Mutations in a minibinder against a Tsi6 domain-containing protein

The starting design was a 70-residue minibinder that laid two helices against a largely helical face of its target, a Tsi6 domain-containing protein from a Chloroflexota bacterium. All structures and binding effects described here were computed, and none was measured.

Target sequence: MKNSNKTKHKEILSEIHEAISLCEEYCLPIYEQAIYKEISETIIPCLFDARTYIEVGFPHSPSVNLSISEAMFLASDLTDKDPKFSTLLAKLRLIKEHTNSLSNNQGNQSIG

Starting binder: MTKKEKLKLVRKNLKFAEDNKERRLDIAREKTKDMDPEEAKKYVDYVANMIDQRIQRLKDLIKTIEKMPD

Predicted starting complex, target first:
């Protein structure tokens, strides 16, 4: 059992939570409904999936990183239109770095 | 988490992904409505494939959890 892996899992979960909270701030009633719909229907669900994989015991799954990459793709589209979303994109980039590090520590087994 | 609680959570995410697919495609079509039609199609097809892969990953996760001991 490795305490460093458990600490990395908690850190990644905290980072995902922060990204979700930031998304929810963008969805407050003073923002345009179109932005809310895009964030709530595309980006937040990807973050929920990444969090779910970790919470149900599969933090090393490539699906965690893939879910973050999808969120990053969608956040990049938003940032191209409005640079205020660059903070969200930066948070997702950090999460992706950390999830990549976690996957690489798993080794190079040919089956998942 | 118990096996039952894990399955409930993943099934919730799966149902949302399946129910939300057409709305996500509508968002993608709207974002690309002024693009070259060939480029718009490539983007929408990319999004559709991404959604389908996400759905399949969640289905695979359910199968994996179902095989676990209680």

Binder helix 1 ran from target V56 past T52 and P45 to the acidic E41 and E38. Helix 2 returned across target F73, E70, D49 and Y53, ending near the loop residue F58. Each round was compared with the parent sequence, the best design up to that point.

1. Given I27->K + R57->G, the binder was predicted to bind the target better. In helix 1, I27 had rested against target K37, E38 and E41, whereas lysine touched only E38, an acidic partner suited to its charge. In helix 2, glycine gave up the arginine's packing on target S63 and L66 but kept the backbone hydrogen bond to Y53. Binder R54 gained contacts with target C46 and E70, while binder K31 lost its salt bridge to E38. Both mutations were carried forward, their separate contributions unknown.

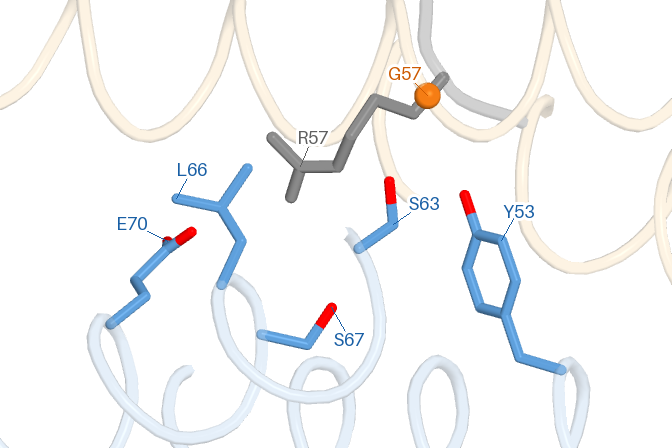
R57->G near target Y53, S63 and L66, with the old side chain in gray, the new residue in orange and target residues in blue. Here and below, any dashes link polar atoms that lie close in one sampled model; the text goes by what most predictions agree on, which may be fewer bonds.

2. In predicted binding, the R24->S + I51->V variant was severely impaired. Binder R24 had packed on target T42 and formed a salt bridge with E70; the short, neutral serine held no lasting contact. Position 51 only grazed E70 with either side chain. Binder K31 also lost its salt bridge to target D77. The lost charge pairs offered a plausible cause, although neither mutation was tested alone.

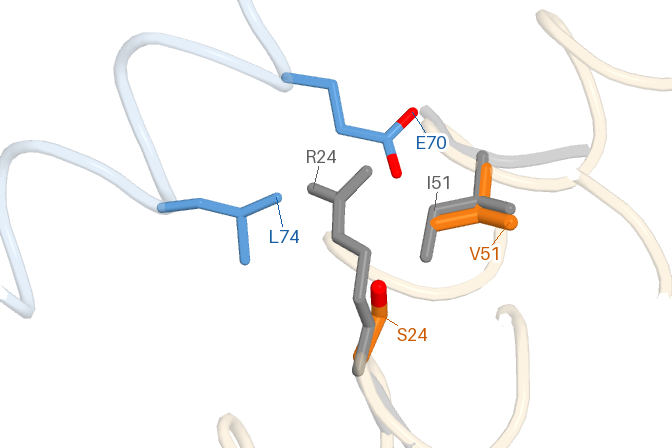
R24->S + I51->V with target E70 and L74, the old binder superimposed on the new pose.

3. Relative to the parent sequence, F16->L raised predicted affinity. The phenylalanine in helix 1 had lain on target P45, and the smaller leucine lay on E41 instead. Binder N13 now packed on P45, L9 moved from target T52 to F48, and N20 formed a hydrogen bond to E41. Hydrogen bonds from binder K6 to the V56 backbone and from N13 to T52 were lost. Removing the ring may have let the helix settle more favorably. L16 joined the parent sequence.

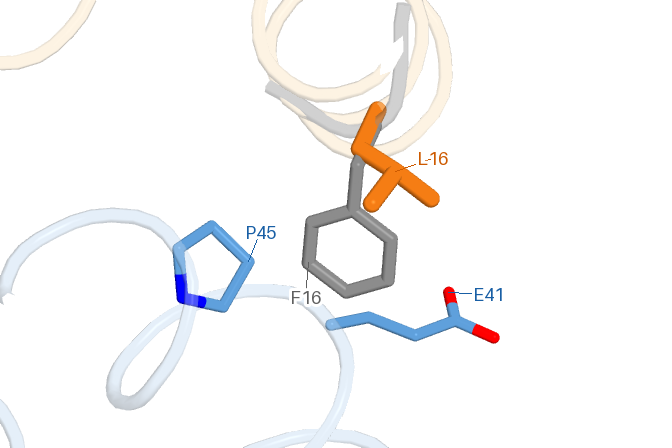
F16->L with target E41 and P45, the old binder superimposed on the new pose.

4. With R24->E, the binder was expected to bind worse. The arginine had packed on target E70 and L74 and paired with the charge of E70. Glutamate touched T42 and put a negative charge near E70, probably turning attraction into repulsion. The pose shifted, and binder L9, N13 and N20 lost the contacts gained in round 3. R24 was retained.

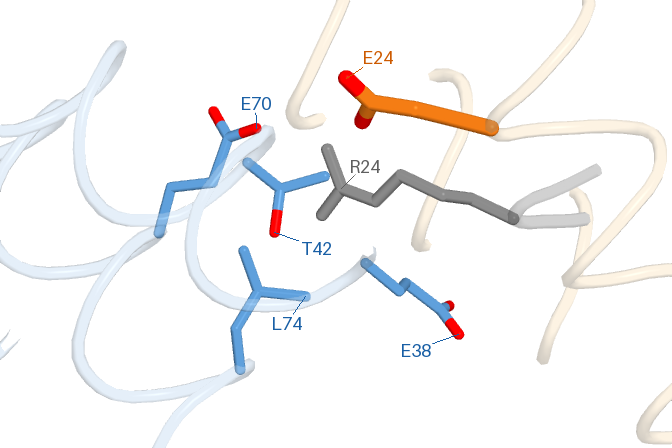
R24->E among target E38, T42, E70 and L74.

5. The N13->S + L16->F variant was strongly impaired in modelled binding. Binder N13 had packed on target P45 and hydrogen-bonded to D49, but serine scarcely reached D49 or T52. The restored phenylalanine returned from target E41 to P45, and the L9 contact with target F48 disappeared. Reversing round 3 presumably explained part of the decline, and the missing hydrogen bond may have added to it.

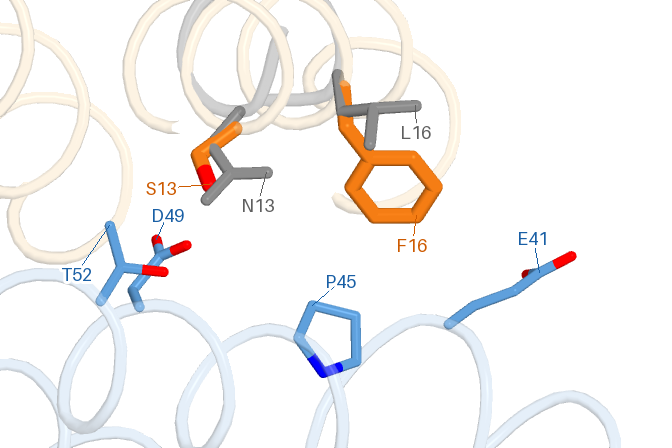
N13->S + L16->F with target E41, P45, D49 and T52, the old binder superimposed on the new pose.

6. Against the same parent, N13->W + M50->I sharply lowered predicted affinity. The variant could not be placed reliably on the target, so its contacts were unknown. Tryptophan may have been too bulky for the asparagine's site by target P45 and D49. In helix 2, the branched isoleucine may have been unable to match the methionine's reach across target E70 and F73.

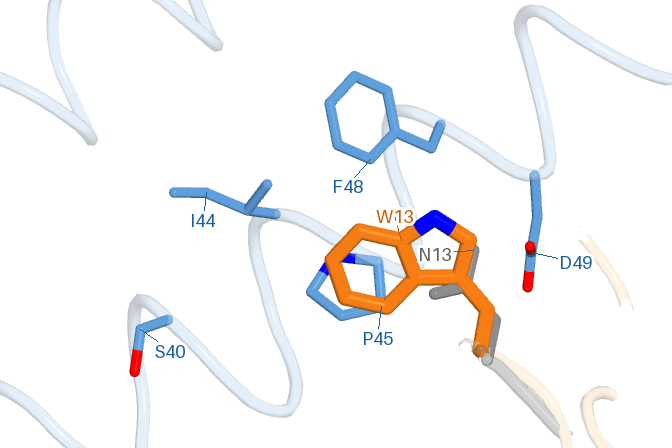
N13->W near target P45, F48 and D49, the variant superimposed on the parent's pose.

7. Given N13->M + M50->Q, the binder was predicted to bind much worse. M13 packed on target T52, without the asparagine's hydrogen bond to D49 or its contact with P45. The polar Q50 made no persistent contact where methionine had covered target E70 and F73, and the pose moved. Each substitution appeared to mismatch the polarity of its site, but their effects could not be separated.

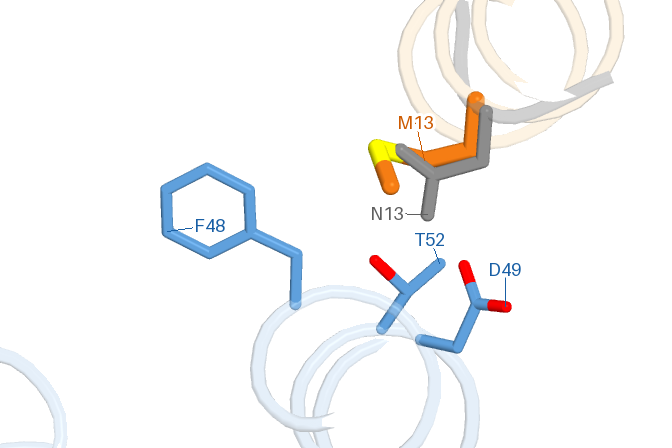
N13->M with target F48, D49 and T52, the old binder superimposed on the new pose.

8. In computed binding, the L9->F + V47->F variant was heavily impaired. Binder L9 had packed on target F48, whereas F9 found no stable partner. F47 lay on target F73, as the valine had, and binder R24 lost contact with target L74. The larger rings thus reached no new partners, suggesting that at least one site was better fitted by its aliphatic residue.

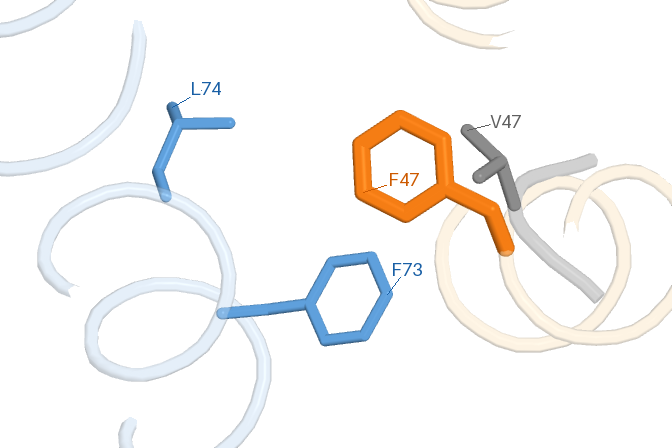
V47->F beside target F73 and L74.

9. Relative to the parent sequence, D60->F + L61->H lowered predicted affinity. Late in helix 2, D60 had only brushed target I111, and phenylalanine made no lasting contact. H61 kept the leucine's contact with target Y53 and added T52. The contacts did not explain the decline, although partly burying a polar histidine could have carried a cost.

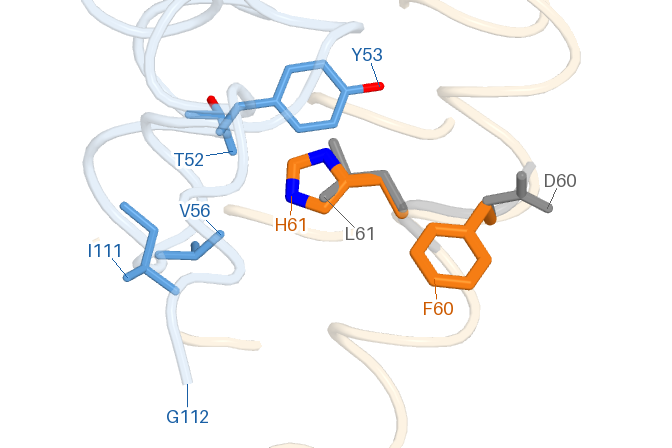
D60->F + L61->H near target T52, Y53, V56 and I111.

10. With L9->I + R24->K, the binder was expected to bind less well. I9 still packed on target F48. K24 kept the salt bridge to target E70 and hydrogen-bonded to T42, but lacked the arginine's packing on E70 and L74. Arginine's broad, flat guanidinium group may therefore have supplied more than charge, though the branching of isoleucine could also have mattered.

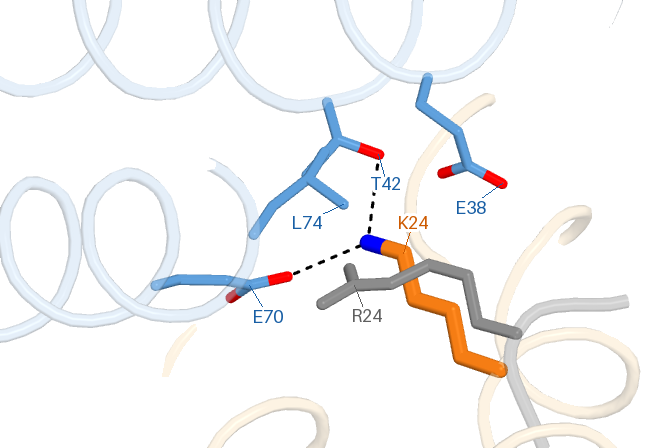
R24->K among target E38, T42, E70 and L74.

11. The M50->N + I51->K variant was greatly impaired in predicted binding. N50 touched target L66 in place of the methionine's partners, E70 and F73. K51 formed a salt bridge with E70, which isoleucine had hardly touched. Binder Y43 and Y46 both lost their packing on F73, so the new charge pair apparently could not make up for uncovering this aromatic residue.

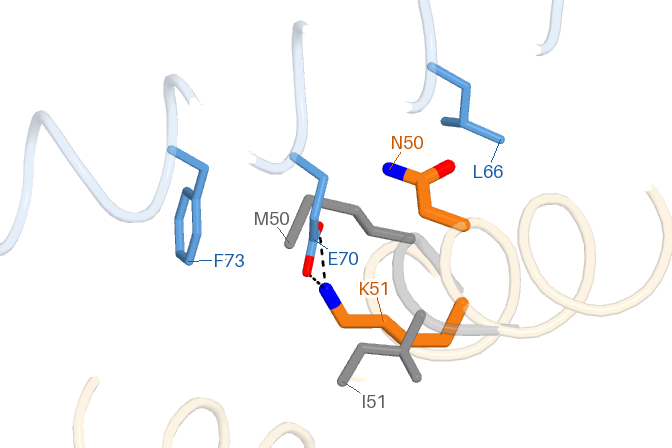
M50->N + I51->K with target L66, E70 and F73.

12. Against the parent, R23->Y + M68->I greatly reduced modelled affinity. Binder R23 had formed a salt bridge with target E38, despite lying near the like-charged K37. Tyrosine packed on E38, E41 and T42 but offered these acidic surroundings no charge. In the binder's terminal loop, M68 had rested on target V56, whereas isoleucine merely skimmed F58. Either loss could have contributed, and the helix 1 contacts gained in round 3 also disappeared.

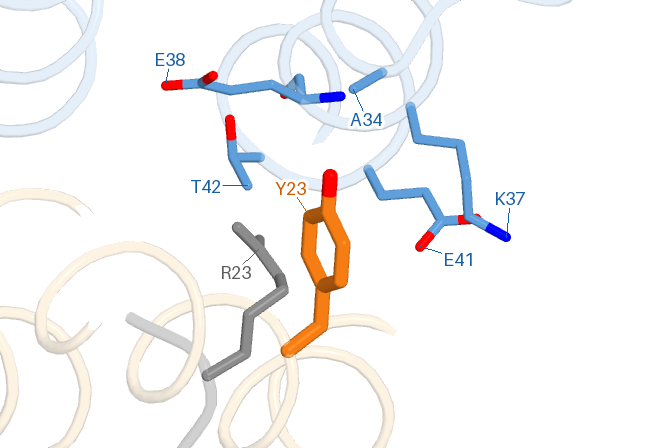
R23->Y near target K37, E38, E41 and T42.

13. Given R54->H alone, the binder was predicted to bind far worse, and no reliable pose emerged. This helix 2 arginine had packed on target C46 and formed salt bridges with both D49 and E70. Histidine, shorter and mostly uncharged, was probably unable to span the two carboxylates. R54 was retained.

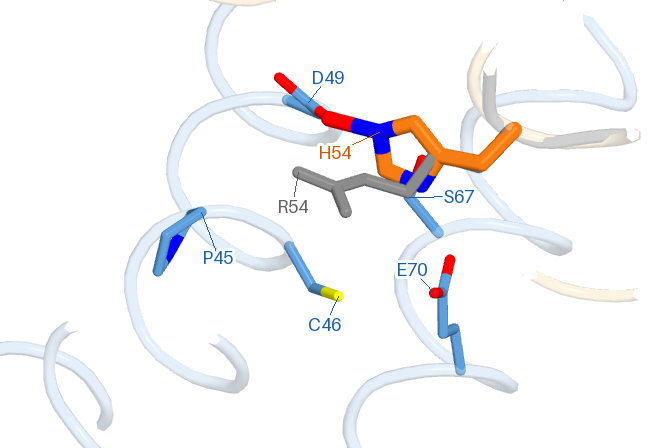
R54->H near target C46, D49 and E70.

14. In predicted binding, the L58->V variant was essentially unchanged. The helix 2 leucine had packed on target D49. Valine lost that contact but made a backbone hydrogen bond to Y53, while binder V10 gained packing on target T52. These small changes may have offset one another, and L58 stayed.

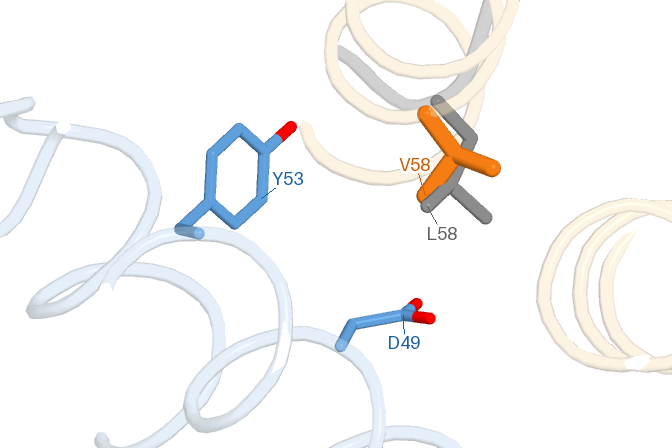
L58->V with target D49 and Y53.

15. Relative to the parent sequence, L58->M kept predicted affinity near baseline. Methionine packed on target D49 as leucine had, and binder R54 added a hydrogen bond to the backbone of target P45. The site seemed to accept a flexible side chain of similar size, but the mutation was not adopted.

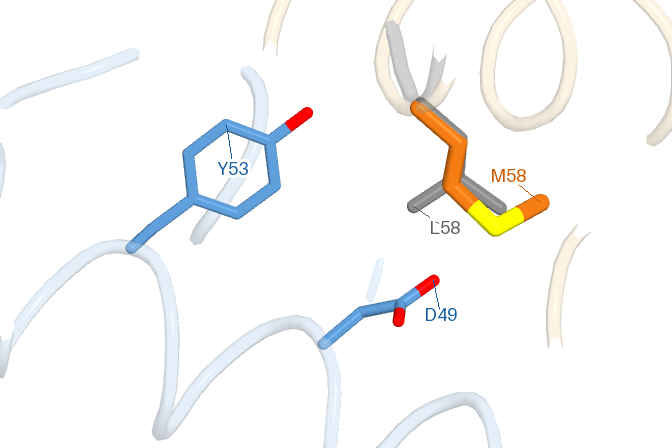
L58->M with target D49 and Y53.

16. With L58->W, the binder was expected to bind much worse. Tryptophan extended the leucine's contact with target D49 to T52 and Y53, but the pose shifted. Binder N13 lost both its hydrogen bond to D49 and its packing on P45, and L9 left target F48 for T52. Since valine and methionine had been tolerated, the indole's bulk had probably displaced helix 1.

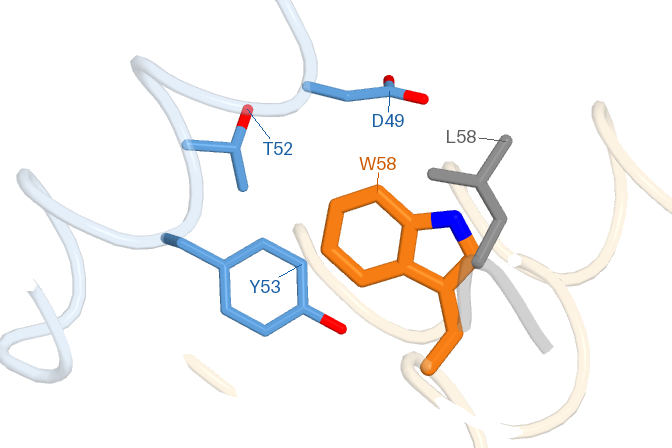
L58->W with target D49, T52 and Y53.

17. The L16->Y + I51->P variant was severely impaired in computed binding. Y16 lay on target P45 and F48 instead of E41, and P51 lost even the isoleucine's slight contact with target E70. The pose changed, and the contacts gained in round 3 were lost. A ring at position 16 may again have hindered the seating of helix 1, and proline could have distorted helix 2.

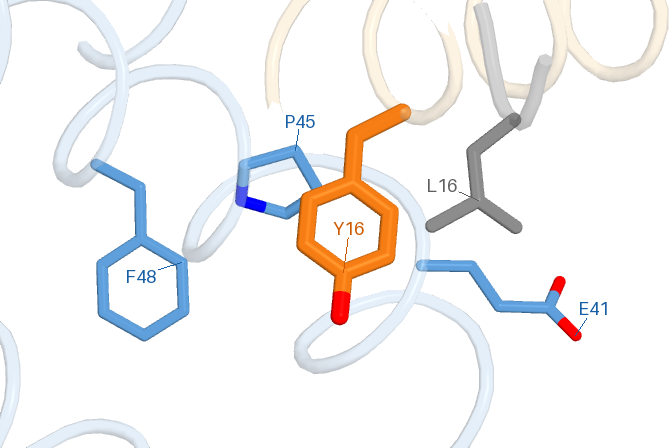
L16->Y with target E41, P45 and F48.

The best design overall came from round 3 and carried F16->L + I27->K + R57->G. It was predicted to bind better than the starting design, with a confidently modelled interface.

Final binder: MTKKEKLKLVRKNLKLAEDNKERRLDKAREKTKDMDPEEAKKYVDYVANMIDQRIQGLKDLIKTIEKMPD

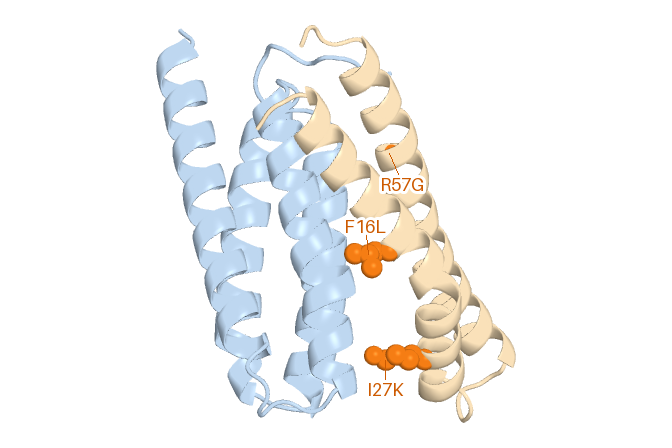
The final complex, with the target in pale blue, the binder in pale orange and the side chains that differ from the start as orange spheres.

The predictions favored a binder that met this target's acidic residues with long, positively charged side chains. Single mutations supported arginine at binder position 54, bridging target D49 and E70, and at position 24, against E70 and L74. Binder R23 and K27 paired with target E38, and K31 with D77, although their individual contributions were not established.

Elsewhere, the predictions favored moderate size. Leucine outperformed phenylalanine at binder position 16, and position 58 accepted leucine, valine or methionine. Paired mutations gave more tentative support to binder N13 for its hydrogen bond to target D49, L9 against F48, L61 against Y53, and M50 alongside Y43, Y46 and V47 over F73. The predictions argued against an acidic residue near target E70, histidine at binder position 54 and bulky rings at positions 16 and 58, and possibly against polar residues at position 50 and proline within helix 2.